The target is an addiction module toxin of the RelE/StbE family, from Pseudomonadota.

Target sequence: MTPVWTPRALEDIAEVISYLAAENLQAADDLLARSLDLVEGTLVSQPNVGRPGRVEGTREAVVSPSYILVYRVTAHQIEILAFRHTSRLWPDQF

Starting binder sequence: QEETIFIFAFRINGYSITLEYRAKKSPNLPEAEELFKEVQEAFKKLQEGGDPDDIVEFLYALREFLEFLRKFQ

Co-folded model of the target and the binder:
Amino acid sequence: MTPVWTPRALEDIAEVISYLAAENLQAADDLLARSLDLVEGTLVSQPNVGRPGRVEGTREAVVSPSYILVYRVTAHQIEILAFRHTSRLWPDQF
Amino acid sequence: QEETIFIFAFRINGYSITLEYRAKKSPNLPEAEELFKEVQEAFKKLQEGGDPDDIVEFLYALREFLEFLRKFQ
């Protein structure tokens, strides 16, 4: 299984990391580390570990109490669709 | 108190990323600047190729930069 980051997911995580780094380097570092461990480790070995997502065809994995990773599993890839705060409104589709 | 500001302002095909971080001046600032250059180079490679591995390389380079800065703040 190969994880593939979409431009939206990259923008999402970069914005959150930039926001956190301005206030708390430890929080920014921790979040990035958790995100990489999840995507490049856990999801590669256990693609279905996340819950069925709110958007049909997606799954959601918890990165931290405040952040969820939205992804989709295909035959050969794990598509990383978005990185969102747990309280954010969700689109109808990705 | 002296500060150096690192700005990760990148525009590439299909998306735009702006990161800003403020670091205190220290004896380790030259090494921080070298790691930041690695982040910039990884992002440039991502901009040119669009390979999924390029995004991962960028994120790991960014992680290394942040981890270094955390240790000397």

All structures and changes in binding described here are computational predictions, and none has been confirmed by measurement.

## Variant 1: Y60F

In this model, Y60F appears to leave binding no better or worse. Y60, in the binder's second helix, rests against target L36; phenylalanine keeps that contact and also reaches target E40. The hydroxyl therefore seems dispensable. The starting sequence remains the working design.

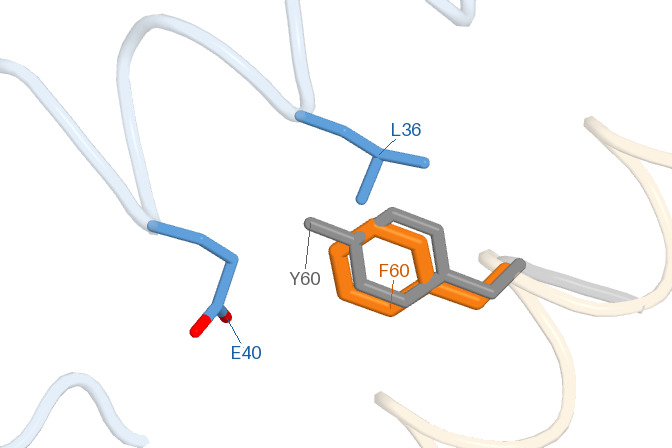
Y60F beside target L36 and E40, with the old side chain in gray, the new one in orange and target residues in blue. These views use one predicted model apiece and draw its polar contacts as dashes; only those that persist from model to model count as bonds in the text.

## Variant 2: L66M

L66M brings a predicted loss in affinity. In helix 2, leucine contacts target A28, whereas methionine also reaches target I17, L25 and D29. The wider contact does not explain the loss, although ordering a more flexible side chain may carry a cost. Leucine is retained.

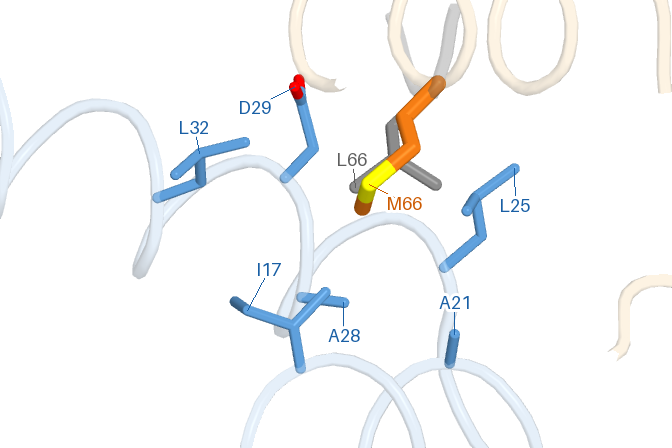
L66M among target I17, A21, L25, A28, D29 and L32.

## Variant 3: I55S+L62D+R63F

The I55S+L62D+R63F variant probably binds far worse and is discarded. In helix 2, I55 originally meets target W5 and L10, L62 meets target L32, and R63 spans target L32, A33 and L36. The variant cannot be placed reliably. Serine and aspartate plausibly suit this hydrophobic surface poorly, but the individual effects are unresolved.

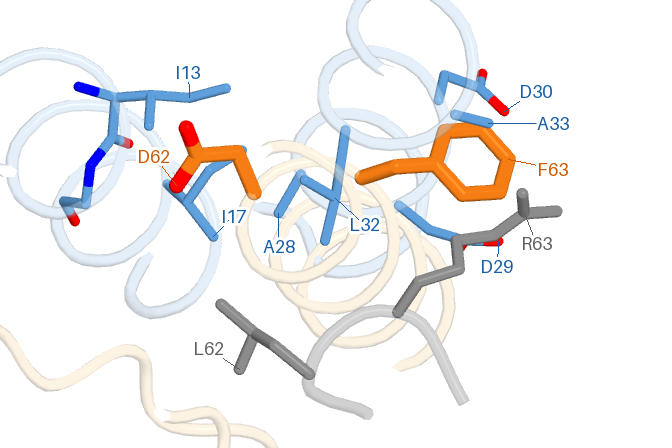
R63F and L62D, overlaid on the earlier pose, near target residues including I13, I17, D29, L32 and A33.

## Variant 4: R63I+R70E+Q73E

As modelled, R63I+R70E+Q73E leaves binding much weaker, with no dependable pose, and is dropped. Besides replacing R63, it removes R70 of helix 2, which lies against target L25 and Q26 and forms a salt bridge with D29. Terminal Q73 also contacts target L25. The new glutamates may repel target D29, though R63I could contribute too.

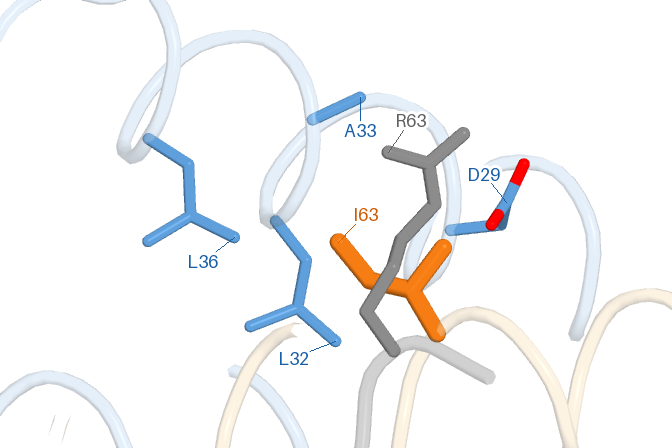
R63I beside target D29, L32, A33 and L36.

## Variant 5: Y21R+L59A+L62N

Y21R+L59A+L62N shows a large loss in computed affinity and is set aside. Y21 in strand 2 normally covers target L25, while L59 and L62 in helix 2 together cover target W5, L10, L32 and L36. The variant's placement is uncertain, but charged, small or polar replacements presumably sacrifice much of this nonpolar packing.

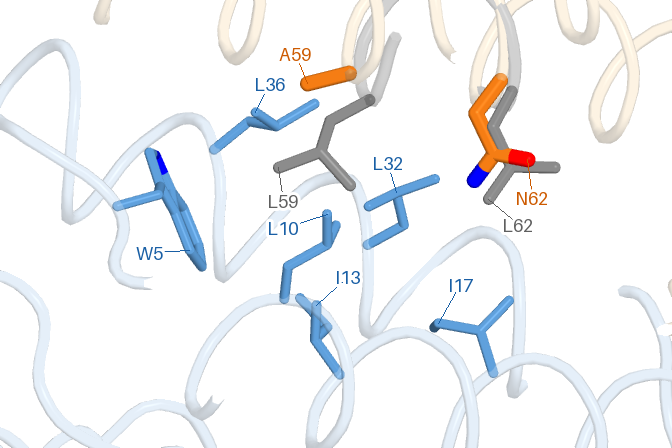
L59A and L62N, overlaid on the earlier pose, with target W5, L10, I13, I17, L32 and L36.

## Variant 6: Y15F+S16Y+I17V

The Y15F+S16Y+I17V variant is expected to bind about equally well. Along strand 2, F15 keeps tyrosine's contact with target E11 but loses P7, and Y16 finds no stable partner. V17 only grazes target A14 and S18, whereas isoleucine sits against L10 and A14. This strand seems to tolerate lighter packing. The working design is unchanged.

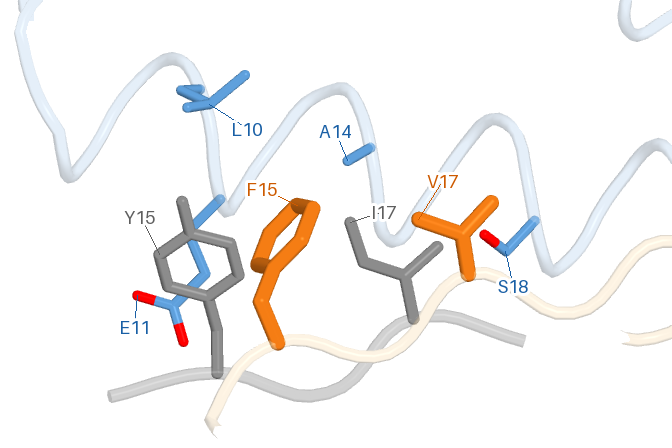
Y15F and I17V, with the old binder overlaid on the new pose, beside target L10, E11, A14 and S18.

## Variant 7: N13R+Y15K

In the model, N13R+Y15K appears to improve binding. The binder's loop residue N13 has no stable contact, but arginine lies against target P7 and R8 and forms a salt bridge with E11. In strand 2, K15 gives up tyrosine's contact with target P7 and pairs with E11 and E15. These acidic partners plausibly outweigh any repulsion from target R8, although neither mutation is tested alone. Elsewhere, binder V56 gains target W5 and binder P52 loses target V4. Both mutations enter the working design.

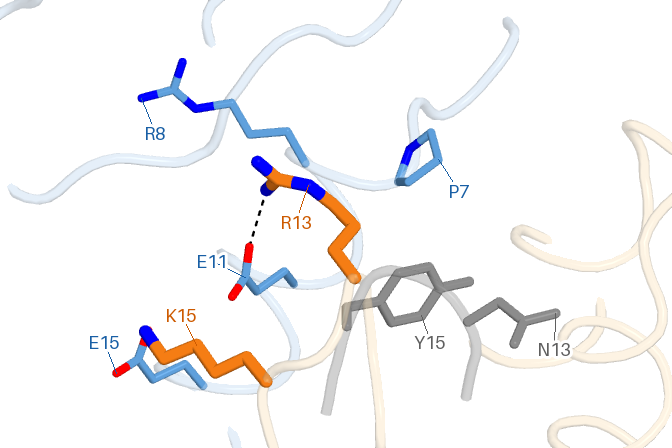
Y15K and N13R, with the old binder overlaid on the new pose, beside target P7, R8, E11 and E15.

## Variant 8: E67K

E67K produces essentially no change in predicted affinity and is not adopted. Glutamate and lysine at this helix 2 position both only skim target D29, perhaps too loosely for the charge reversal to matter.

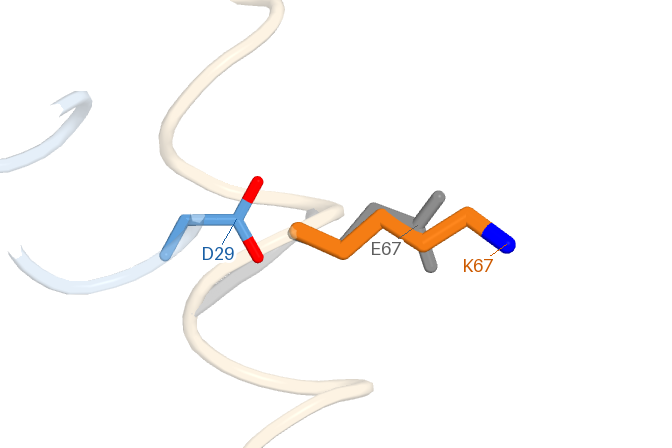
E67K beside target D29.

## Variant 9: L19M+Y60V

The L19M+Y60V variant probably binds about as well as the working design, which stands. In strand 2, methionine adds target A14 to leucine's contact with S18. In helix 2, valine merely brushes target L36, where tyrosine covers L36 and E40. The effects may each be small, or they may cancel.

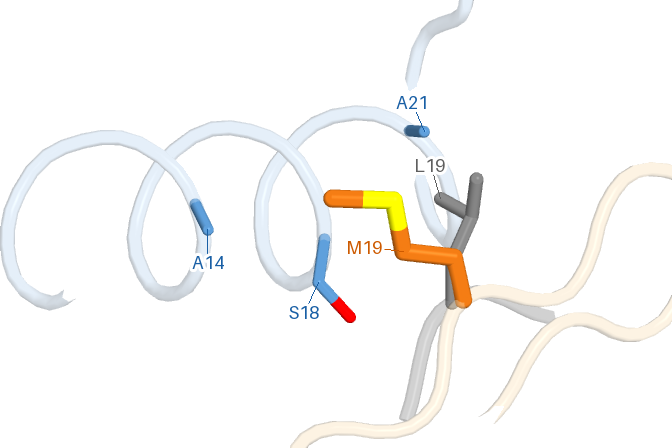
L19M beside target A14, S18 and A21.

## Variant 10: L19F

By prediction, L19F makes the design a better binder. The ring keeps strand 2 in contact with target S18 and extends to target I17, suggesting that it fills nonpolar space that leucine leaves open. Other contacts shift: for example, binder I55 gains target T6, and binder L66 moves from target A28 to L25. L19F is carried forward.

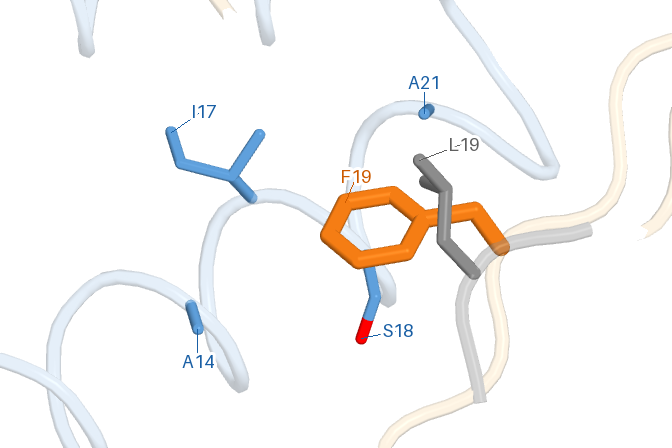
L19F beside target A14, I17, S18 and A21.

## Variant 11: S16T+E20I+E67R

S16T+E20I+E67R yields a gain in computed affinity and becomes the working design. The contacts offer little explanation. In strand 2, position 16 still lacks a stable partner and position 20 still grazes target A21 and A22. In helix 2, R67 removes a negative charge near target D29, while R63 loses target L36. Reduced repulsion may help, but E67K alone was neutral earlier, so no single mutation can be credited.

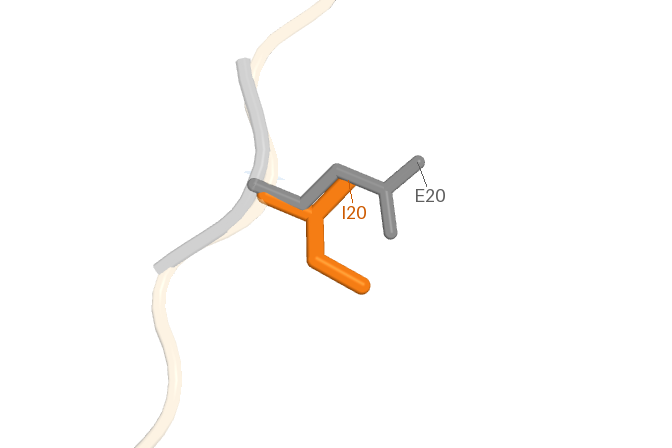
E20I, with no target residue close enough to be drawn.

## Variant 12: Y60R

In this model, Y60R seems to leave binding much as it was. Arginine exchanges tyrosine's packing against target L36 and E40 for a salt bridge with E40. Nearby in helix 2, I55 loses target T6 and P7, and V56 loses target W5. The ion pair may simply offset the lost packing, and tyrosine stays.

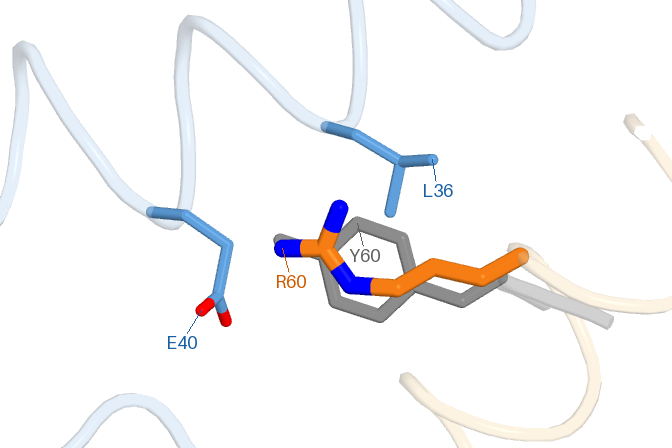
Y60R beside target L36 and E40.

## Variant 13: L69I

L69I gives a loss in predicted affinity and is not kept. Isoleucine sits against target L25, which leucine only brushes, and binder R63 regains target L36, so the contacts do not account for the result. A beta-branched side chain may fit helix 2 less comfortably.

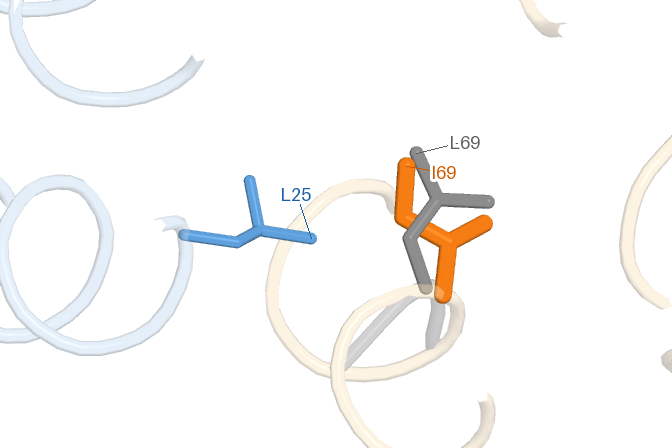
L69I beside target L25.

## Variant 14: L59K+R70H+Q73E

The L59K+R70H+Q73E variant is expected to bind far worse, has no reliable pose and is discarded. Binder L59 nests among target W5, L10, I13, L32 and L36, where burying lysine would likely be costly. Histidine is also unlikely to preserve R70's hydrogen bond to target Q26 and salt bridge with D29. Binder Q73 makes only glancing contacts, but its share cannot be separated.

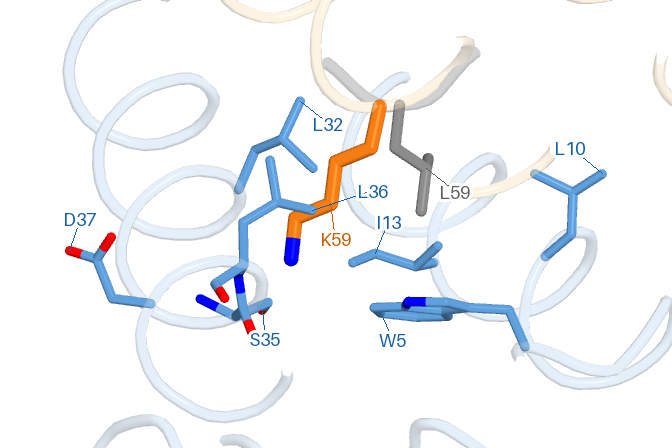
L59K, overlaid on the earlier pose, among target residues including W5, L10, I13, L32 and L36.

## Variant 15: I12N+V56H+R70K

As modelled, I12N+V56H+R70K leaves binding far poorer and is rejected. I12 in strand 1 normally contacts target L10 and E11, and V56 in helix 2 contacts target W5 and E40. No trustworthy complex emerges. The more polar replacements may disturb this packing, and lysine, though still positive, may not reproduce R70's bonds to target Q26 and D29.

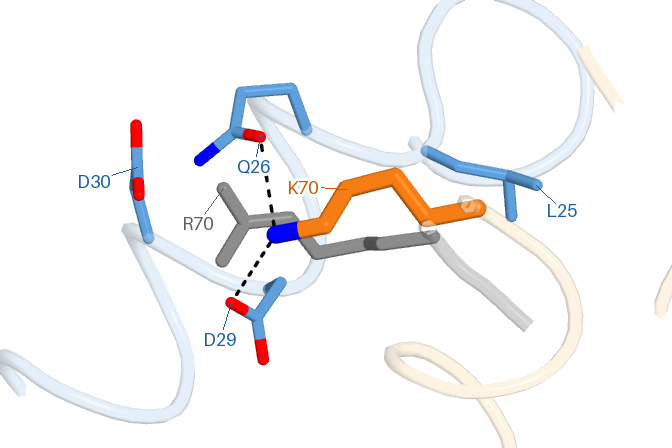
R70K beside target L25, Q26, D29 and D30.

## Variant 16: R13L+I55L+L59V

R13L+I55L+L59V shows a large predicted loss in affinity, with no clear binding mode, and is dropped. Leucine in the binder loop cannot form R13's salt bridge with target E11. I55 and L59 both fit against target W5 and L10, and their replacements alter branching or length. Shape may thus matter alongside hydrophobicity, though the lost charge confounds this reading.

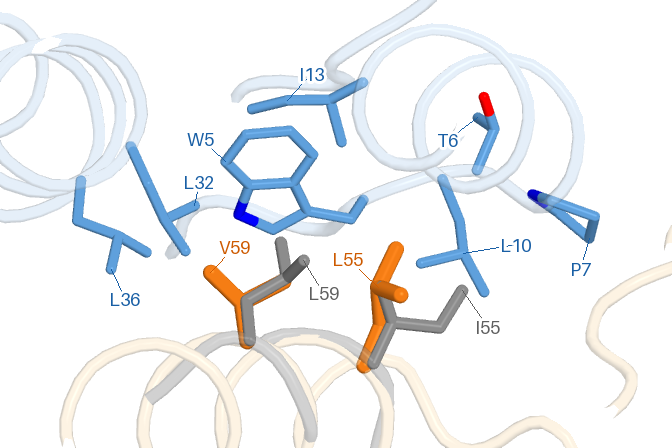
L59V and I55L, overlaid on the earlier pose, with target W5, T6, P7, L10, I13, L32 and L36.

## Variant 17: V56T

The V56T variant probably binds about equally well. Valine in helix 2 rests on target W5 and E40, which threonine only skims, and binder I55 loses target T6 and P7. A polar residue of similar size seems tolerable here, but the working design keeps valine.

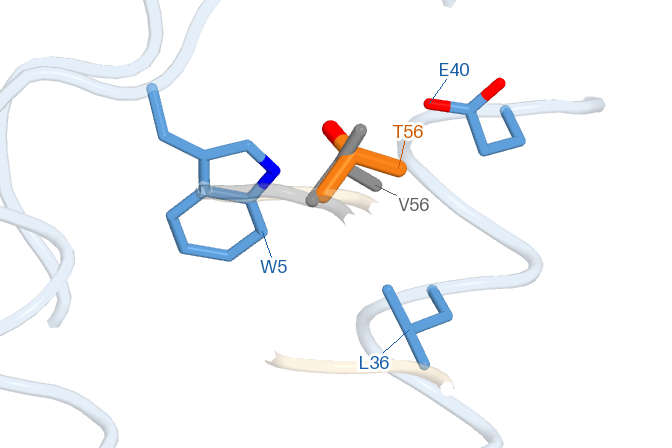
V56T beside target W5, L36 and E40.

## The final design and the target's preferences

The best design carries N13R+Y15K+S16T+L19F+E20I+E67R. It is predicted to bind far better than the start, with a confidently modelled interface.

Final binder sequence: QEETIFIFAFRIRGKTITFIYRAKKSPNLPEAEELFKEVQEAFKKLQEGGDPDDIVEFLYALREFLRFLRKFQ

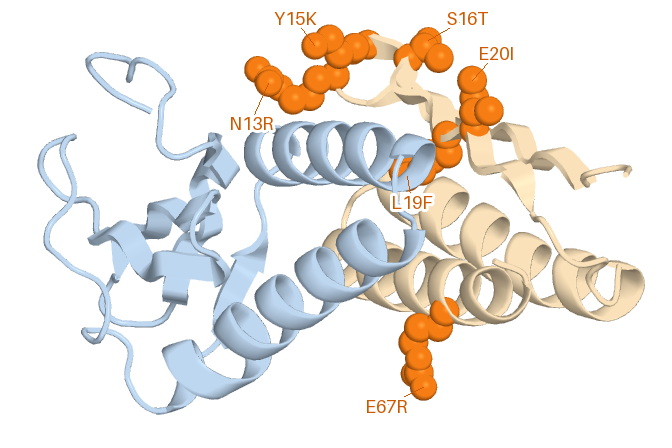
The final complex, with the target in pale blue, the binder in pale orange and side chains that differ from the start as orange spheres.

The predictions favor a hydrophobic center, in which binder I12, I55, F58, L59 and L62 together cover target W5, L10, I13, L32 and L36. An aromatic residue at binder position 19 extends this packing to target I17, while binder Y21 and L66 cover target L25. They also favor positive charge on both flanks: binder R13 and K15 pair with target E11 and E15, and binder R63 and R70 with target D29. Binder T16, I20 and R67 are supported only as a group.

Binder position 60 accepts varied side chains, and position 56 accepts threonine. The predictions disfavor methionine at 66 and isoleucine at 69, despite their added contacts. Above all, they disfavor combinations of mutations that shrink the central hydrophobic residues, make them polar or replace the arginines facing the target's acidic side chains.